# A nanobody against a GreA/GreB family elongation factor

The target is a GreA/GreB family elongation factor from Verrucomicrobium: MKSSPLFAISQSDLHTLRTFLEHDDAFNPLDARERGLLVDRLREAKVVDDESKDGLSVAGLQTLVQVEDLSTSPPDRFDFTLVLPHEANFEDDQISILSPLGAAVFGRAAGTQVAMDSPTGTRRLQLLAVFKKAAIH

The starting nanobody, numbered sequentially along its chain, is: QVQLVESGGGLVQPGGRLRLSCAASGFTSLIKYTQWYRQSPGTERELVAAISRNELVIDYGDSVKGRFTISRDNAKTTVYLEMNSLKPEDTATYYCSAFINRENYWGRGTQVTVSS

Folding the sequences together gives this model.
Amino acid sequence: MKSSPLFAISQSDLHTLRTFLEHDDAFNPLDARERGLLVDRLREAKVVDDESKDGLSVAGLQTLVQVEDLSTSPPDRFDFTLVLPHEANFEDDQISILSPLGAAVFGRAAGTQVAMDSPTGTRRLQLLAVFKKAAIH
Amino acid sequence: QVQLVESGGGLVQPGGRLRLSCAASGFTSLIKYTQWYRQSPGTERELVAAISRNELVIDYGDSVKGRFTISRDNAKTTVYLEMNSLKPEDTATYYCSAFINRENYWGRGTQVTVSS
């Protein structure tokens, strides 16, 4: 179990999440369970540089993530952007890192498989690709 | 054009439970998200819950988290809203919506009234 894939977080995302967790106001309403989940993920995280190979391949905040649902036949493709909980907007495919889907992929590298619980059972997802929001100039 | 029919609304006492259903017909393969919204007189519609066709995206409004559960029938085009621990504040008309090609299509709504 402890030899499973590492959870990786970029330096910029770590800073953003620490700031997010330090503010308990109306636009950042985490319950105790959600806060604990984030704290645990940060405690276990391997910190990577934003511009490193690992940092560029990890599903992080404001990244476009492409997955394929291996639990369907044929496999169903879904693309979305990972965001903080208060930024979620499913109509624009902006998915919270605390949602079941977001939590399953956040911190995982492109090319890995992840599991996600759904109302009809555990889903297996292939993380196909990750693209950063801003172009590096 | 997609058609949505809500059912399962009614009068219930505080602390009670209800199950709403949204049956979709026509063009259902194009539905990306199915949502439940609610609206009380004098207020704007608010998101209650959403589920994607593939069930990978599930979202809830803050006021209903932990009390309501959205799900879908994988063999049918029906989406459910299980409502537990109902409060008077949950009194509203509940609308089913289907998100297709960047537009929402709406059902006629079903009334939920939580009162002693």

Nothing here is measured; all structures and effects on binding are a model's predictions.

## The surface around target F90 and I95

The first trial makes two changes in the binder, V57Q in CDR2 and F99K in CDR3. V57 rests against target F78 and I95, and F99 against target E91. The predicted effect on binding, judged against the starting design, is a large reduction. The variant has no reliable pose, so the starting design remains the incumbent. Both changes make a nonpolar contact polar, and either could be responsible.

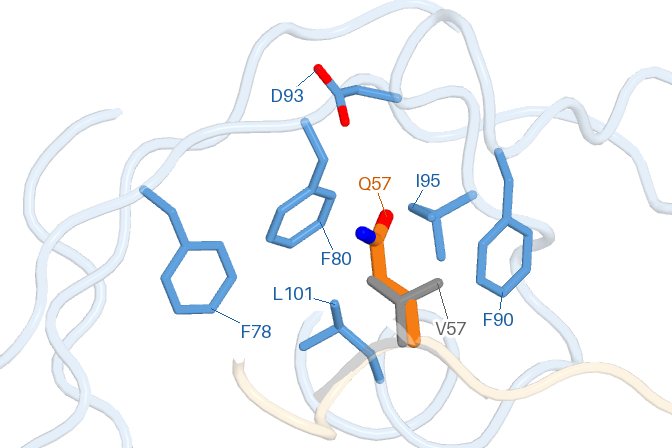
Binder V57Q near target F78, F90 and I95, with the old side chain in gray, the new one in orange and target residues in blue. Dashes in these pictures mark polar contacts in a single prediction; the discussion ignores those that don't recur across predictions.

The second trial, Q35R, alters a CDR1 glutamine that touches target F90. For Q35R, predicted binding to the target is much lower. No dependable complex emerges. Arginine is longer than glutamine and charged, and probably cannot be accommodated so close to the target's phenyl ring.

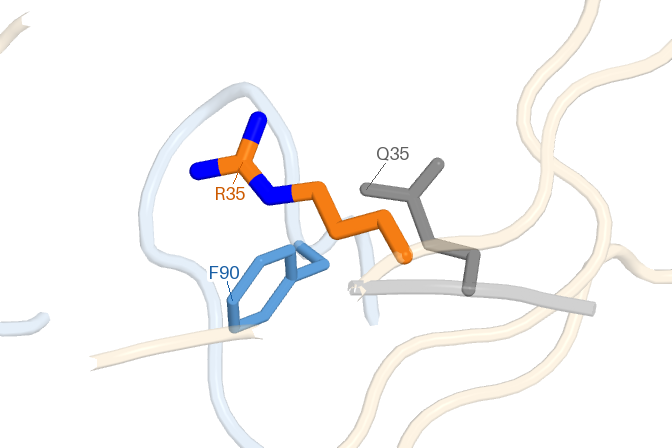
Binder Q35R beside target F90.

The third trial changes only binder V57, the neighbour of target F78 and I95, to tyrosine. V57Y in the binder is predicted to weaken binding greatly. Where the tyrosine would sit is uncertain. Taken with V57Q, the result suggests that this spot suits a small nonpolar side chain.

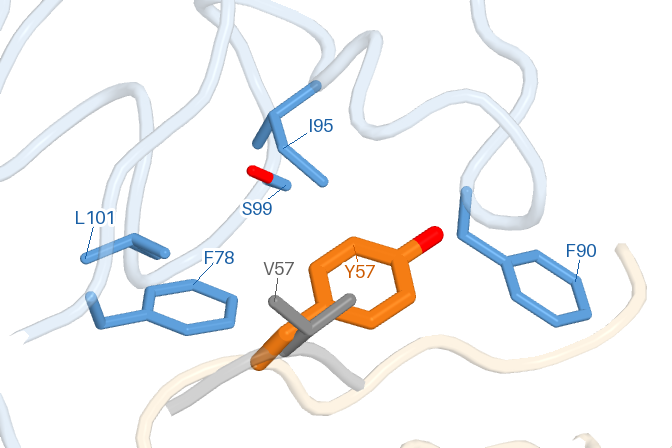
Binder V57Y among target F78, F90, I95 and L101.

The fourth trial is Y33K in CDR1. Y33 lies against target F90 and hydrogen bonds to that residue's backbone and to target D93. Following Y33K, the target is expected to be bound far worse than by the incumbent. The variant cannot be placed with confidence. Lysine might seem a good partner for an aspartate, but its charge apparently cannot replace the ring and hydroxyl.

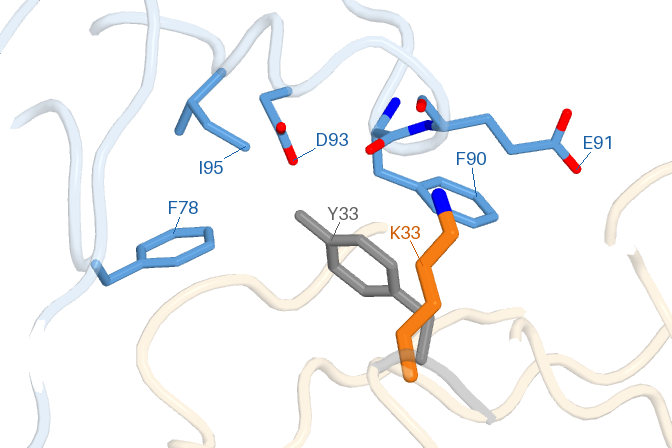
Binder Y33K, laid onto the earlier design's pose, near target F90, E91 and D93.

## CDR2 and the region around target P119

The fifth trial pairs I58M in CDR2 with F99Y. Binder I58 touches target P119, and binder F99 touches target E91. The predicted effect of the pair, judged against the incumbent, is about neutral, and neither change is kept. M58 and Y99 retain the same partners, while binder E55 loses its hydrogen bond to target T120 and binder L56 loses touch with target M116. Both replacements resemble the originals, which may explain why they are tolerated together.

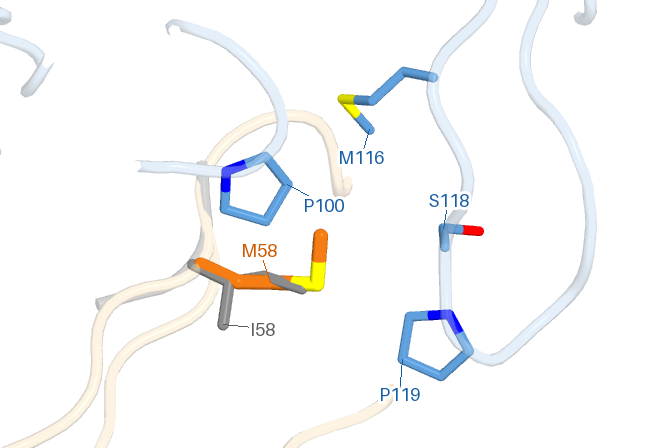
Binder I58M near target P100, M116, S118 and P119.

The sixth trial combines Y33V with L56V. Binder Y33 engages target F90 and D93, while L56 in CDR2 nestles among target F78, M116, R123 and L125. For this pair, computed binding is much lower. No convincing pose results. Valine is probably too short to fill one or both sites, though the two effects cannot be separated.

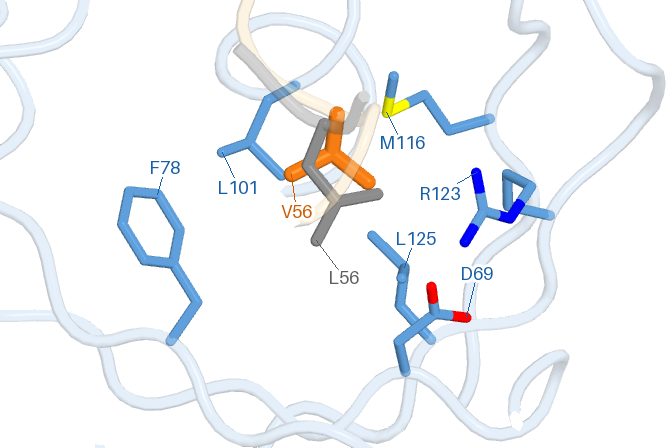
Binder L56V, laid onto the earlier design's pose, among target F78, M116, R123 and L125.

The seventh trial joins Y33D, again at the contact with target F90 and D93, to E55G in CDR2. Binder E55 forms a salt bridge with target R123 and a hydrogen bond with target T120. Together, Y33D and E55G in the binder are predicted to weaken binding sharply. The new contacts are unresolved. Aspartate would bring a negative charge near target D93, and glycine removes the charge that pairs with target R123, so either could be costly.

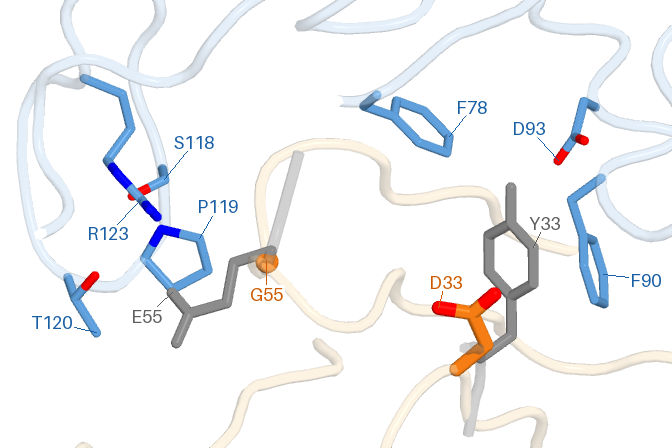
Binder Y33D and E55G, laid onto the earlier design's pose, with target F90, D93, T120 and R123.

The eighth trial, D59G, removes a CDR2 side chain that only grazes target F90. Following D59G, the target is predicted to be bound far worse than by the incumbent. The binder finds no well-defined position, and so faint a contact does not explain the loss. Glycine may loosen the stretch of backbone that presents the neighbouring CDR2 residues.

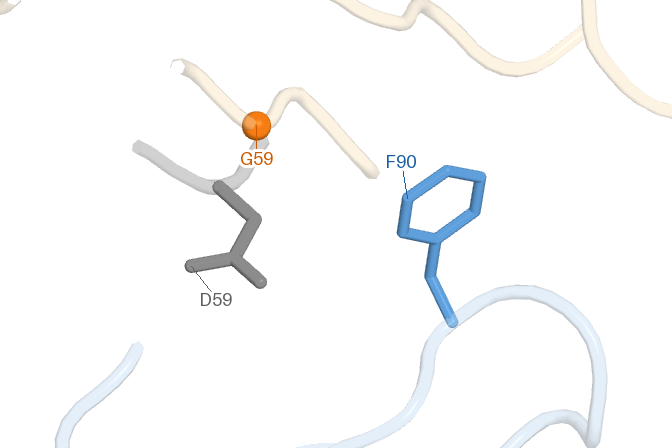
Binder D59G near target F90.

The ninth trial is I58Y, at the binder isoleucine that meets target P119. The predicted effect of I58Y on binding, judged against the incumbent, is an improvement, and this variant becomes the incumbent. Y58 spreads across target P100, S118 and P119 and hydrogen bonds to the backbone of target D117. Aromatic rings stack well against prolines, so the broader contact is the likely source of the gain. Elsewhere, binder K32 gains a hydrogen bond to the backbone of target E91, binder Y33 loses its bond to target D93, and binder Q35 and L47 part from target F90.

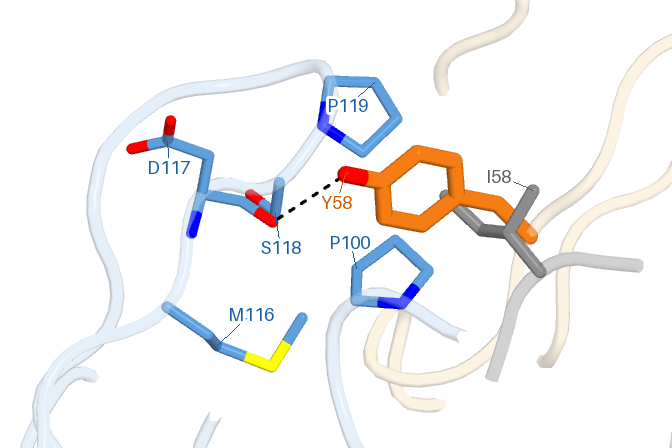
Binder I58Y with target P100, D117, S118 and P119.

The tenth trial introduces Y58P and F99P, replacing the binder rings that cover target P100 and P119 and lean on target E91. For these changes, modelled binding is much lower. No trustworthy arrangement of the chains is found. Proline removes the aromatic surface and restricts the backbone, so lost contact or distortion at either position could account for the result.

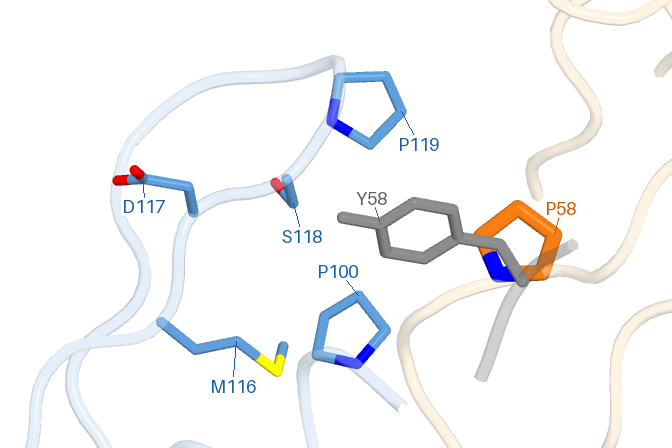
Binder Y58P near target P100, D117 and P119.

## The target loop from F90 to D93

The eleventh trial makes A50Y in CDR2 and R102K in CDR3. In the incumbent, A50 has no lasting contact with the target, while R102 forms salt bridges with target E91 and D92. A50Y and R102K in the binder are predicted to strengthen binding greatly, and both join Y58 in the new incumbent.

Y50 now presses against target F90, whereas K102 has no consistent partner. Binder Q35 and L47 return to target F90, binder Y33 regains its hydrogen bond to target D93, and binder K32 gives up its bond to the backbone of target E91. A fuller enclosure of target F90 plausibly outweighs the lost salt bridges, but this trial alone cannot divide the credit.

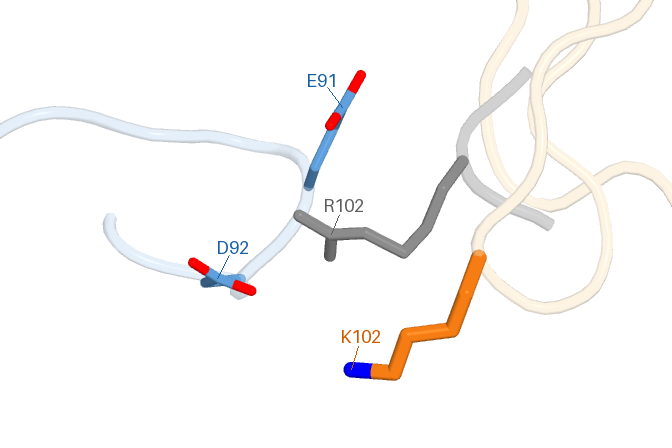
Binder R102K beside target E91 and D92.

The twelfth trial combines K32L in CDR1 with Y58W. Binder K32 forms a salt bridge with target D93, and binder Y58 contacts target P100 and D117 through P119. Following these changes, the target is expected to be bound far worse than by the incumbent. L32 makes no stable contact. W58 keeps the tyrosine's neighbours and reaches target M116, but lacks the hydrogen bond. Binder L47 also leaves target F90, and binder D59 leaves target S99, which it touches in the incumbent. The missing salt bridge, the bulkier ring or both may be responsible.

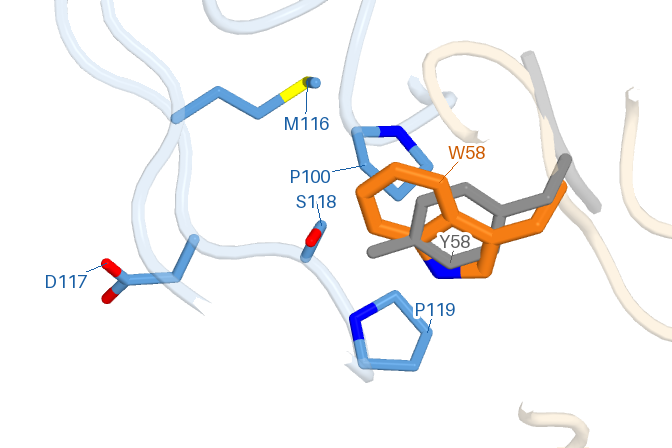
Binder Y58W with target P100, M116, D117, S118 and P119.

## CDR2 opposite target P100, P119 and F90

The thirteenth trial makes I51P and Y58T in CDR2. Binder I51 only brushes target P119, while Y58 lies across target P100, S118 and P119. The predicted effect on binding, judged against the incumbent, is a large reduction. The pose is too uncertain to show new contacts. Threonine probably cannot span the surface that a ring covers, and proline may disturb the strand that carries binder Y50.

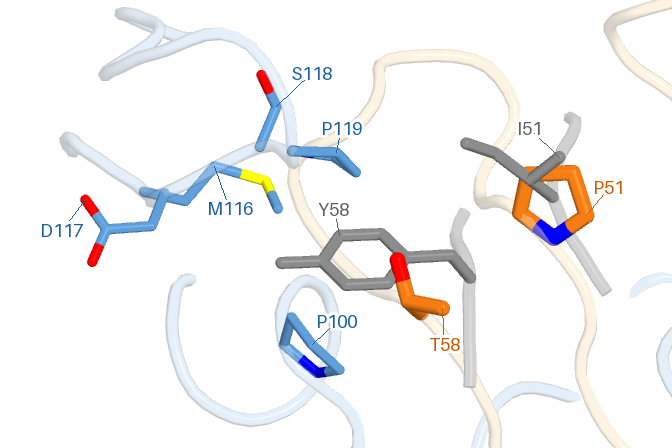
Binder Y58T and I51P, laid onto the earlier design's pose, near target P100, S118 and P119.

The fourteenth trial pairs Y58W with D59Y, changing the binder's contacts with the target prolines and with target S99. For this pair, predicted binding is much lower. W58 touches target P100, M116, S118 and P119, but Y59 finds no steady partner. In the binder framework, L47 loses target F90 and K65 loses its salt bridge with target E34. Both tryptophan variants give up the L47 contact, hinting that the larger ring shifts the binder, although each carries a second change.

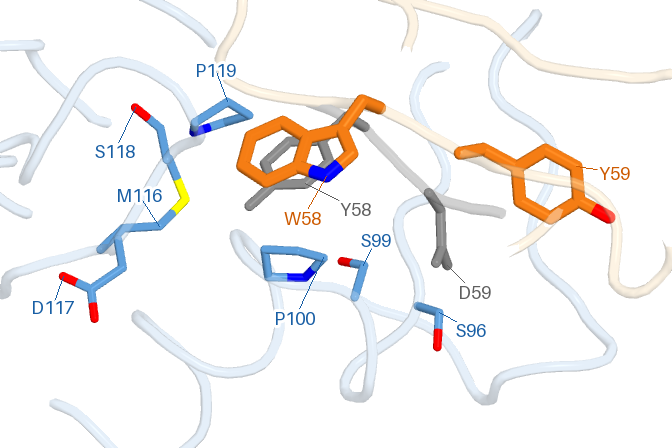
Binder Y58W and D59Y near target S99, P100, M116 and P119.

The fifteenth trial, Y58F, removes only the binder hydroxyl at the position that hydrogen bonds to the backbone of target D117. Y58F in the binder is predicted to leave binding about as it is, and the incumbent keeps its tyrosine. F58 contacts target P100, M116, S118 and P119 without that bond. The ring therefore seems to supply most of the benefit, and the missing bond is unlikely to explain the tryptophan results.

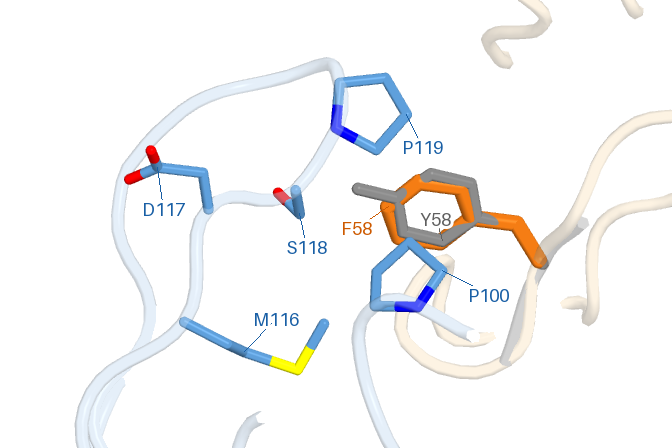
Binder Y58F with target P100, M116, D117, S118 and P119.

The sixteenth trial, Y50A, removes the binder ring next to target F90 while retaining K102. Following Y50A, the target is predicted to be bound far worse than by the incumbent. A50 still touches target F90, but binder L47, L56 and D59 lose their contacts with target F90, M116 and S99, respectively. Binder K32 recovers its bond to the backbone of target E91. This single change isolates Y50 as a major contributor, probably because its ring fills space beside target F90 and steadies the wider interface. Whether R102K adds anything remains open.

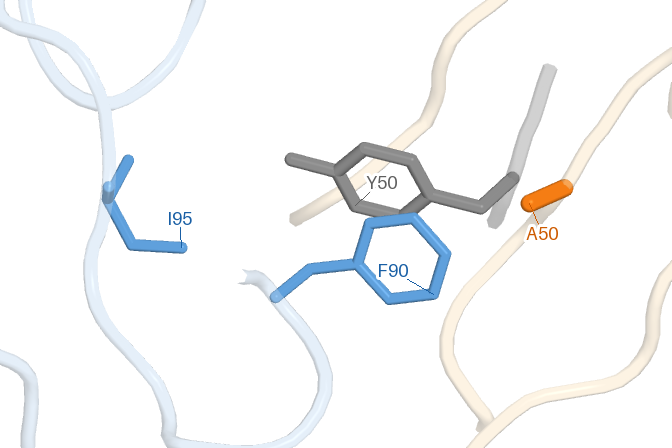
Binder Y50A near target F90 and I95.

## The interface as a whole

The best design comes from the eleventh trial. It carries A50Y, I58Y and R102K, has a confidently modelled interface, and is predicted to bind far better than the starting nanobody.

Its sequence is: QVQLVESGGGLVQPGGRLRLSCAASGFTSLIKYTQWYRQSPGTERELVAYISRNELVYDYGDSVKGRFTISRDNAKTTVYLEMNSLKPEDTATYYCSAFINKENYWGRGTQVTVSS

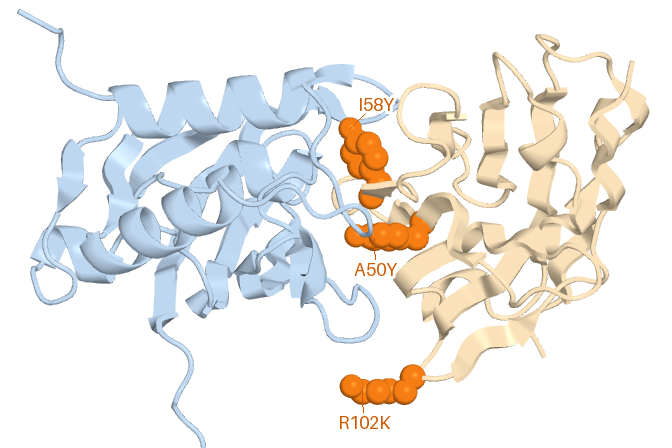
The final complex, with the target in pale blue, the binder in pale orange and the side chains changed by A50Y, I58Y and R102K as orange spheres.

The predictions favor a binder that surrounds target F90 with tyrosines at positions 33 and 50, supported by Q35 and L47. They also favor tyrosine or phenylalanine at binder position 58, lying against target P100 and P119. Nonpolar side chains appear to suit the target's strands, with a compact valine at binder position 57 against target I95 and a leucine at 56 among target F78, M116 and L125.

Around these contacts, the favored design pairs binder K32, E55 and K65 with the opposite charges of target D93, R123 and E34, and sets binder F99 and N104 against target E91. No trial isolates the contribution of these residues or of L56. Binder D59 seems worth keeping despite its modest contact, whereas the salt bridges of binder R102 appear dispensable.

The predictions argue against lysine at binder position 33, arginine at 35, alanine at 50, tyrosine at 57 and glycine at 59. Less certainly, since the evidence comes from paired changes, they also disfavor other nonaromatic residues at 33, tryptophan or threonine at 58, and prolines in the contacting parts of CDR2 and CDR3.